Side-chain changes in a minibinder modelled against endoribonuclease YbeY

The starting design is a 65-residue minibinder that rests two helices against endoribonuclease YbeY from Planctomycetota. All structures and outcomes described here are predictions from a structural model, and none has been verified by experiment.

Target sequence: MKTNKNSPNPNRKISSDIKINLDVRCDVIDFSRRKFADIIKKTTIKFGIKNAVINFAVVDDAEIISINHQFLKKKKITDVISFDLSDSNSDKKVFDIAVNAQLAQKQAEIKKHSGQAEIALYCLHGLLHQLGFDDLTAADAAKMHKTEDKILEEFGYGKVFSGR

Starting binder sequence: SRRRSRNRVELLIIFALFLEQVAKEPGEAGERKLEAAKKVIREALENDTDDIEGVRREIEEILDQ

Structure prediction before any mutation:
């Protein structure tokens, strides 16, 4: 039995404060903003973040190359770049993630799935990096991609990474 | 092509350049610069600032400390 009077009432619903902003600068893929926000919000909460602002920029090849050119060598097949802008003295997370819709459209055509599915994969990949996943080893990459496919499957996109 | 829609990409470019330089400064000095720069970029993004050159100067001043 808890004796701490400051503990939350166990019957009260605990809310989260996840704000998702989406800046579509390249509109070659038509996708549901609400479904996208739902995937990102539920994933963020699943991994223990209750207070966040997560900004996405949907860009073309030229814009993501401009961001990537300065520091990150372009190697990965996923064309996503993510930044952690969080204040280390706050429990509020602030992430800014740029995804390449032009590449997503091309890859979706090659892989024979929707552009919405491919762009969702890129966004989720960028988010998972900020949630502590990486793909530096084969084992870590496999875990990350399995997590991506599981989440995407739960939201009706199927196993986007593995389902070639 | 609206200036407001381009500002996010430009601000991220400025921050990416900063990250490359601050990576050469491990330790508390680098961390302090990183926190200061994050604040500048975070606020510029939140306020939809048009003064990109002002942000660049602030980031450069932080880096030069």
């Amino acid at each position: 039995m808890k004796t701490n009077k400051n503990s939350p009432n166990p019957n009260r619903k605990i809310s989260s404060d996840i704000k998702i902003n989406l800046d579509v600068r390249c509109d070659v893929i038509d996708f549901s903003r609400r479904k996208f926000a739902d995937i990102i919000k539920k994933t963020t909460i699943k991994f223990g973040i209750k207070n966040a602002v997560i900004n996405f920029a949907v860009v073309d090849d030229a814009e993501i190359i401009s961001i990537n050119h300065q520091f990150l060598k372009k190697k990965k097949i996923t064309d996503v770049i993510s930044f952690d802008l969080s204040d280390s003295n706050s429990d509020k997370k602030v992430f800014d993630i740029a995804v390449n819709a032009q590449l997503a459209q091309k890859q979706a055509e090659i892989k024979k799935h929707s552009g919405q599915a491919e762009i969702a994969l890129y966004c989720l990949h960028g988010l998972l990096h900020q949630l502590g996943f990486d793909d530096l080893t084969a084992a870590d990459a496999a875990k990350m991609h399995k997590t991506e496919d599981k989440i995407l499957e739960e939201f009706g996109y199927g196993k986007v990474f593995s389902g070639r | 092509s609206r200036r407001r829609s381009r500002n996010r990409v430009e601000l991220l470019i400025i921050f990416a350049l900063f990250l490359e330089q601050v990576a050469k400064e491990p330790g508390e000095a680098g961390e302090r610069k990183l926190e200061a720069a994050k604040k500048v970029i975070r606020e510029a993004l939140e306020n939809d600032t048009d003064d990109i050159e002002g942000v660049r100067r602030e980031i450069e001043e932080i880096l030069d400390q």

The binder's first helix spans a helix and several strands of the target. Binder V9, I13 and L17 follow the target helix bearing E63, S66, I67 and Q70, while binder L12, F15, A16 and L19 surround target F83 on a strand. From the second helix, binder K38, I41 and R42 gather around target L85, and binder E35 reaches S88 in the same target loop.

Introducing N7L, V9L and L12V into the binder lowers its predicted affinity for the target. Position 7 makes no lasting contact with either side chain. Leucine at 9 keeps target E63 and I67 but loses R25, and valine at 12 still meets target F83 and D96. The binder also shifts, and its S5 loses a backbone hydrogen bond to target R25. Resizing side chains on adjacent turns may unsettle how the helix sits. The starting sequence remains the working design.

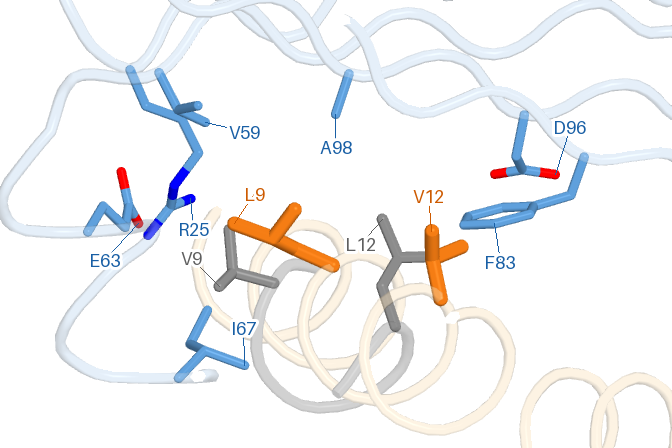
V9L and L12V near target R25, E63, I67, F83 and D96, with old side chains in gray, new ones in orange and target residues in blue. Each close-up shows one of several predicted models, with close polar atoms joined by dashes; a bond that most other predictions lack is treated as absent in the text.

Introduce L12M, L17Y and E20S, and the result is a predicted improvement in binding. Methionine at 12 retains target F83 and D96 and extends to I67, I97 and A98, suggesting that a long, flexible chain suits the space between the target's helix and strands. Tyrosine at 17 lies against target Q70 as leucine did. Serine at 20 hydrogen-bonds to the backbone of that glutamine, which glutamate only grazed. Their separate contributions are unknown, and all three changes enter the working design.

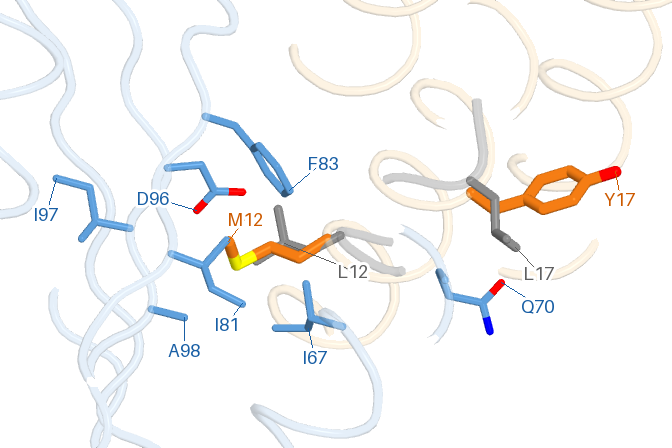
L12M and L17Y with target I67, Q70, F83, D96, I97 and A98.

R6G with K38L likely disfavors complex formation strongly. The model cannot place this binder reliably, so only the old contacts offer clues. Binder R6 merely brushes target R25, whereas binder K38 lies along target L85 and hydrogen-bonds to the backbone of target D84. Leucine's side chain cannot supply that bond, though glycine may also loosen the binder's opening loop. Neither change is kept.

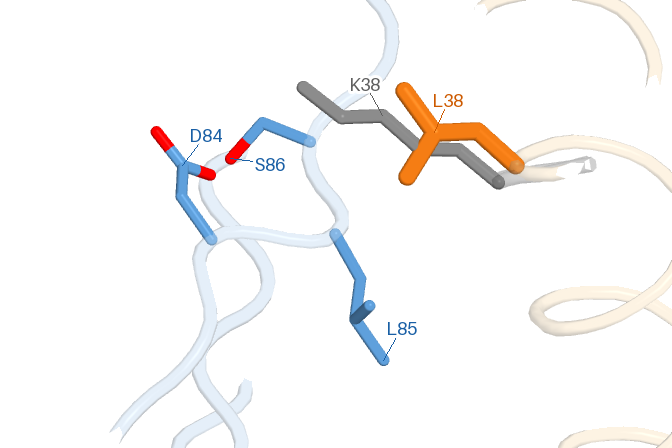
K38L beside target D84, L85 and S86.

Introducing A16V and I41M lowers the computed affinity. Alanine at 16 touches target Q70 and F71, and valine adds I67 and F83, while position 41 stays on target L85. Additional contact need not mean a better fit: branched valine is less suited to a helix and may crowd this site, although the methionine could share the blame. The working design stands.

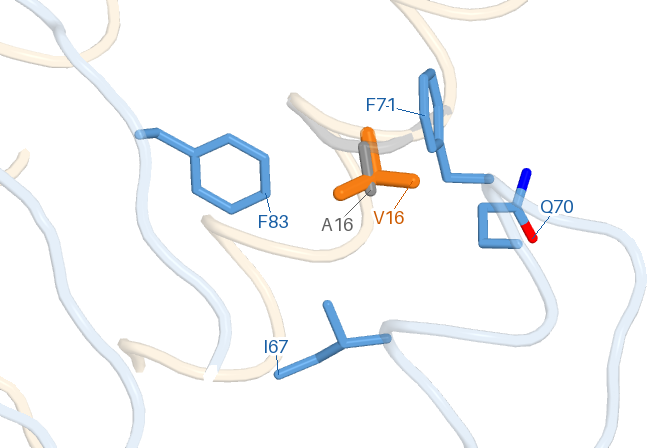
A16V among target I67, Q70, F71 and F83.

With R3N, S5F and A16S, the prediction is essentially no shift in binding. Position 3 remains without a stable partner. Phenylalanine at 5 replaces a faint touch on target D23 with packing against D23 and R25 and a backbone hydrogen bond to the latter. Serine at 16 keeps alanine's neighbours and bonds to the backbone of target I67. These added contacts bring no evident benefit, and the changes are not retained.

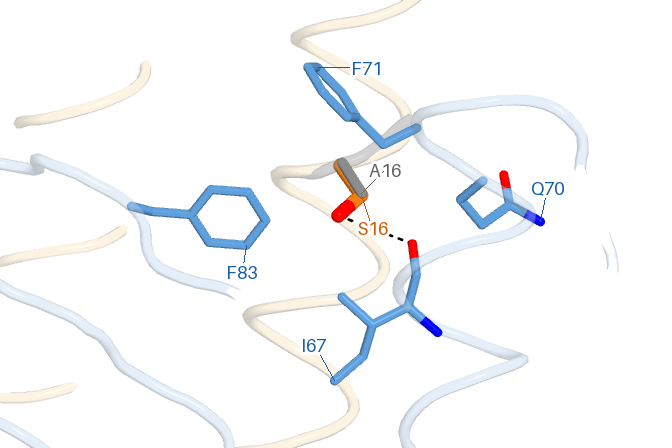
A16S with target I67, Q70, F71 and F83.

Together, F15I, A16N and L45M likely disfavor complex formation by a wide margin. Isoleucine at 15 still meets target F83 and L85, but without a broad aromatic face. Asparagine at 16 trades target Q70 and F71 for F83 and a bond to the I67 backbone, and binder I13 and Y17 also lose target Q70. Methionine at 45 settles against target L85 and D96. The missing ring or the bulk at 16 could explain the decline, and all three changes are dropped.

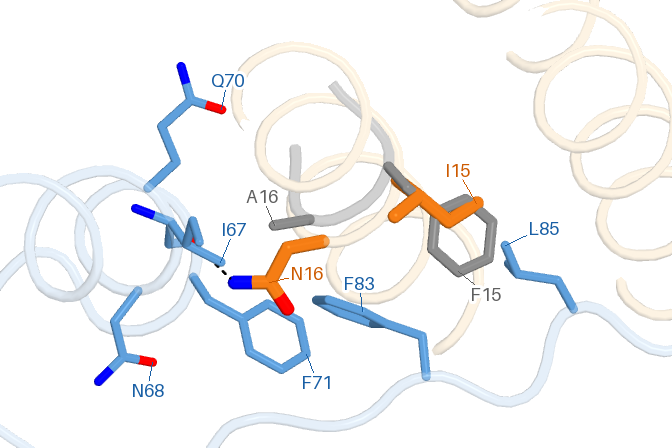
A16N and F15I near target I67, Q70, F71, F83 and L85.

Introducing I13E and L45K raises the binder's predicted affinity. Glutamate at 13 gives up target Q70 but stays against S66 and I67, adding a hydrogen bond to the serine. Leucine at 45 only skimmed target N55, L85 and D96, whereas lysine rests on the last two and forms a salt bridge with the aspartate. Binder A16 also regains target F83. Each change plausibly gives a polar target group a partner while preserving packing, and both join the working design.

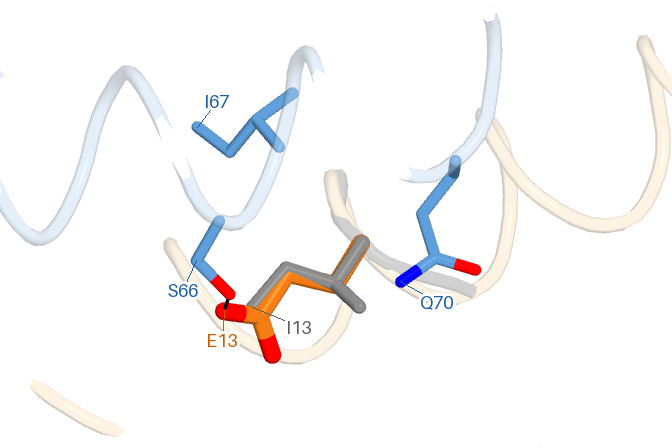
I13E beside target S66, I67 and Q70.

Introduce R6L, L19A and E35F, and modelled binding declines. Position 6 remains marginal to target R25. Alanine at 19 keeps target F71 but no longer reaches F83. Phenylalanine at 35 leans on target D87, removing a close pairing of negative charges but also the hydrogen bonds to target S88. The losses appear to outweigh both that relief and a new salt bridge from binder R42 to target D87. The changes are set aside.

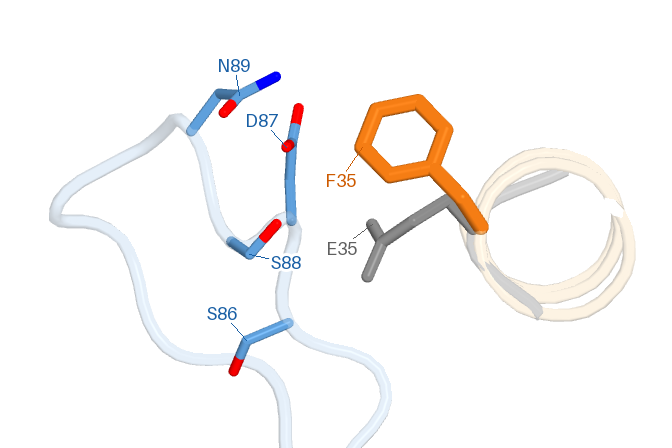
E35F against target S86, D87, S88 and N89.

E13D with F15D likely disfavors complex formation severely. Aspartate at 13 keeps the hydrogen bond to target S66 and adds one to the I67 backbone. Aspartate at 15 puts a charge against hydrophobic target F83 and L85, close to the like-charged D96, and binder M12 loses target F83. Burying an acid in place of a ring is the more plausible cause, though it is not tested alone. Neither change is carried forward.

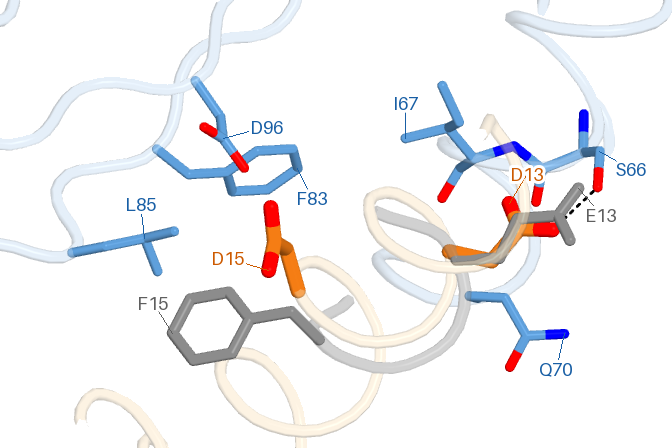
E13D and F15D with target S66, I67, Q70, F83, L85 and D96.

Introducing S5R and M12E sharply lowers the expected affinity. Arginine at 5 touches target R25 but loses serine's hydrogen bonds to D23 and R25. Glutamate at 12 gives up methionine's packing with target I67, F83, D96 and A98, forming a salt bridge with R25 while lying near the acidic E63 and D96. The bridge seems poor compensation for lost hydrophobic contact and added repulsion. The working design is unchanged.

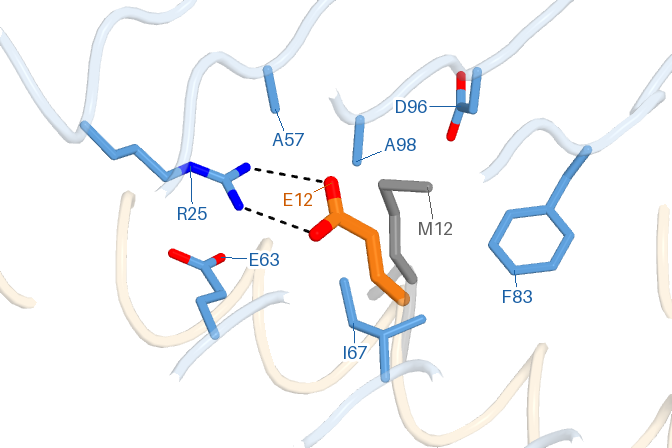
M12E among target R25, E63, I67, F83, D96 and A98.

R8N and R42Q bring a predicted decline in binding. Asparagine at 8 hydrogen-bonds to target D23, which arginine scarcely reached. Glutamine at 42 keeps target V94 and the bond to the L85 backbone, but no longer lies against L85 or D87. Arginine's length and positive charge may better suit this acidic loop, even though binder K38 gains a bond to the backbone of target S86. Both arginines stay for this step.

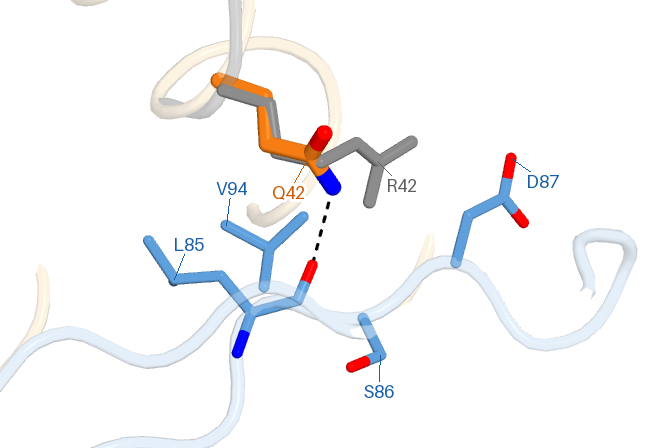
R42Q near target L85, S86, D87 and V94.

A16G with K45R likely leaves complex formation about as it was. Glycine at 16 largely withdraws from target Q70, F71 and F83. Arginine at 45 preserves the salt bridge to target D96 without lysine's packing. Binder R8 gains target A57 and a salt bridge to target D23, which loses its bond to binder S5. These gains and losses may cancel, and the changes are not adopted.

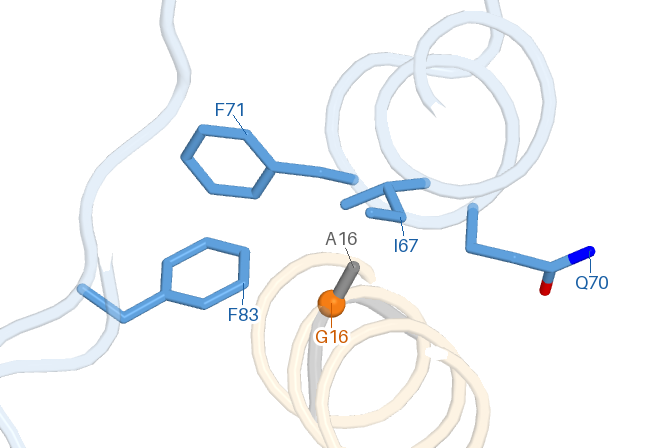
A16G with target I67, Q70, F71 and F83.

Introducing S5W and F15I greatly lowers the modelled affinity. Tryptophan at 5 keeps serine's contacts with target D23 and R25, except the hydrogen bond to the aspartate. Isoleucine at 15 again touches target F83 and L85, while binder I41 loses target L85. Both designs containing F15I fare very poorly, which points to the ring's importance without isolating it. The pair is discarded.

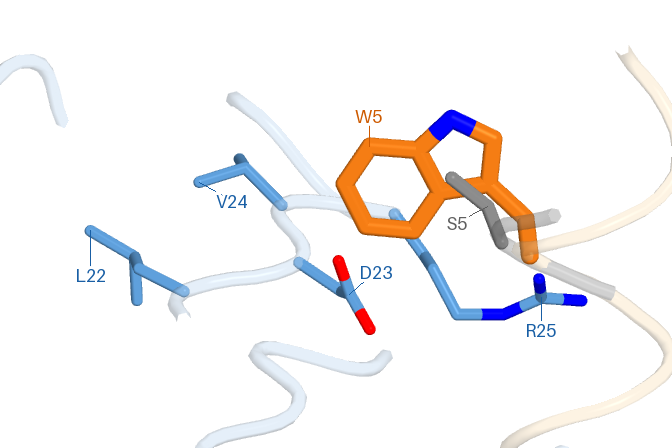
S5W beside target L22, D23, V24 and R25.

Introduce S5I and R8L, and computed binding improves. Isoleucine at 5 leaves target D23 and R25 for N21 and N55. Leucine at 8 lies across target N55, F56, A57 and D96, whereas arginine only grazed N21 and D23. The vacated residues find new partners, as binder R4 forms a salt bridge with target D23 and binder E10 with target R25. Nonpolar side chains seem to seat this end of the binder better on the strands, and both enter the working design.

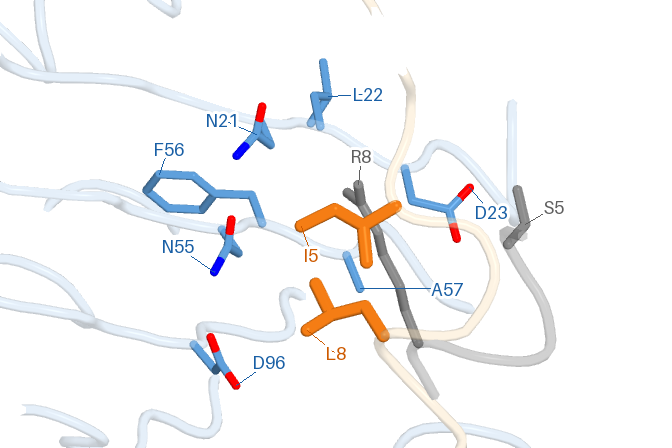
R8L and S5I with target N21, D23, N55, F56, A57 and D96.

The combination of F15L, E35A and K38F likely disfavors complex formation. Leucine at 15 retains target F83 and L85, but alanine at 35 loses the hydrogen bonds to target S88. Phenylalanine at 38 keeps target L85 without bonding to the D84 backbone, and binder L8 and V9 shed some packing. A weaker polar hold on the target loop may add to the cost of removing the ring at 15. None is kept.

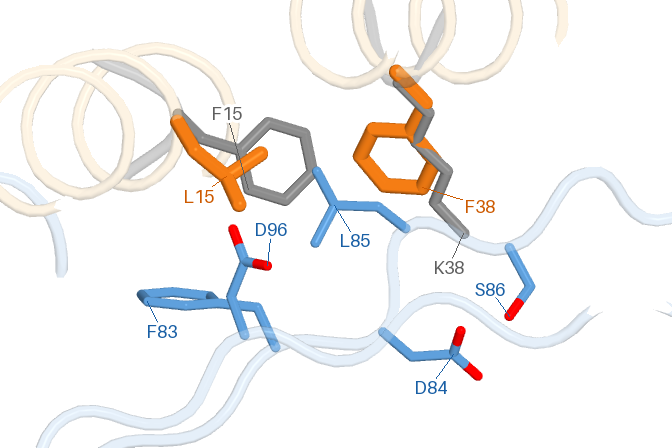
F15L and K38F near target F83, D84, L85, S86 and D96.

Introducing R4K, S20R and K45Y keeps the predicted affinity roughly level. Lysine at 4 maintains the salt bridge to target D23. Arginine at 20 preserves the bond to the target Q70 backbone and extends to L72 and K73, though the latter shares its charge. Tyrosine at 45 exchanges the salt bridge with target D96 for a hydrogen bond. Binder I5 and L8 lose some strand contacts, but the preserved polar partnerships may explain the even result. The working design stays.

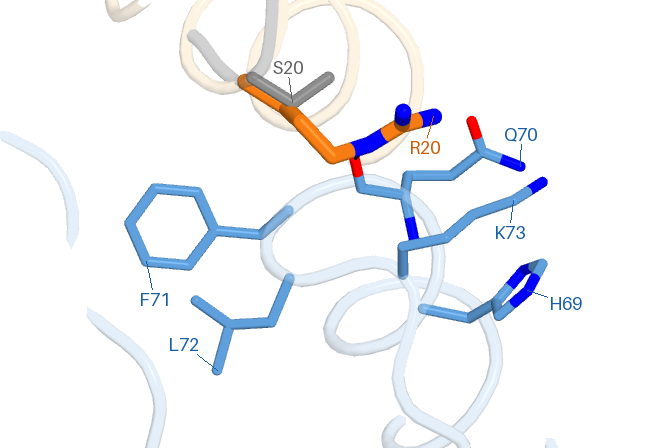
S20R beside target Q70, F71, L72 and K73.

With R6L and I41V, no appreciable shift in binding is expected. Position 6 has no persistent contact before or after, and valine at 41 reaches target L85 as isoleucine does, so a slightly smaller hydrophobic side chain appears sufficient there. These changes are not taken up.

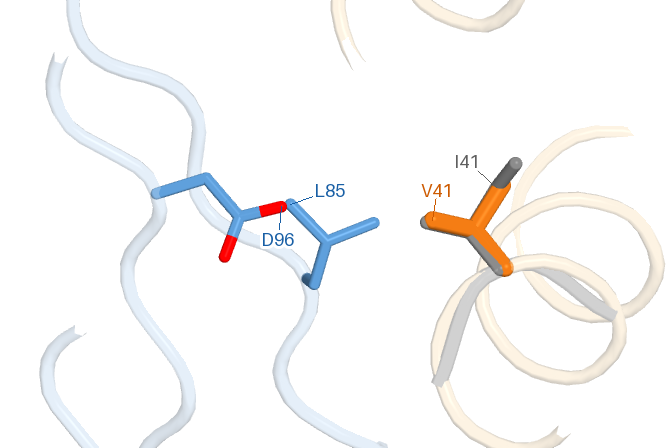
I41V with target L85 and D96.

The best design overall carries S5I, R8L, L12M, I13E, L17Y, E20S and L45K. It is predicted to bind far better than the starting design, and its interface is modelled with confidence.

Final binder sequence: SRRRIRNLVELMEIFAYFLSQVAKEPGEAGERKLEAAKKVIREAKENDTDDIEGVRREIEEILDQ

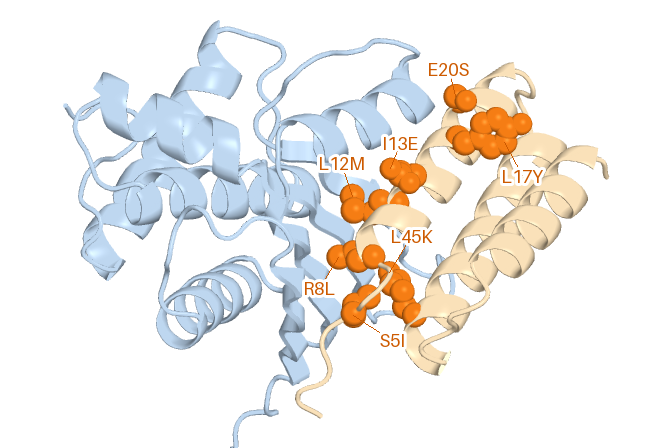
The final complex, with the target in pale blue, the binder in pale orange and side chains that differ from the start as orange spheres.

Because every design combines changes, preferences at single positions remain inferences. The predictions favor a hydrophobic centre around target F83, built from a flexible methionine at binder position 12, an aromatic ring at 15 and leucine at 19, with a small residue at 16. Nonpolar side chains at 5 and 8 extend this surface across the target's strands. Around it, the favored partners are polar: binder E13 for target S66, binder S20 for the target Q70 backbone, and a residue at 45 that can form a salt bridge or hydrogen bond with target D96. Binder E35, K38 and R42 hold the target stretch from D84 to S88, while binder R4 and E10 pair with target D23 and R25. The predictions argue against acids at 12 or 15, aliphatic replacements at 15, larger side chains at 16, shortening at 19 or 42, and nonpolar replacements that remove the hydrogen bonds at 35 and 38.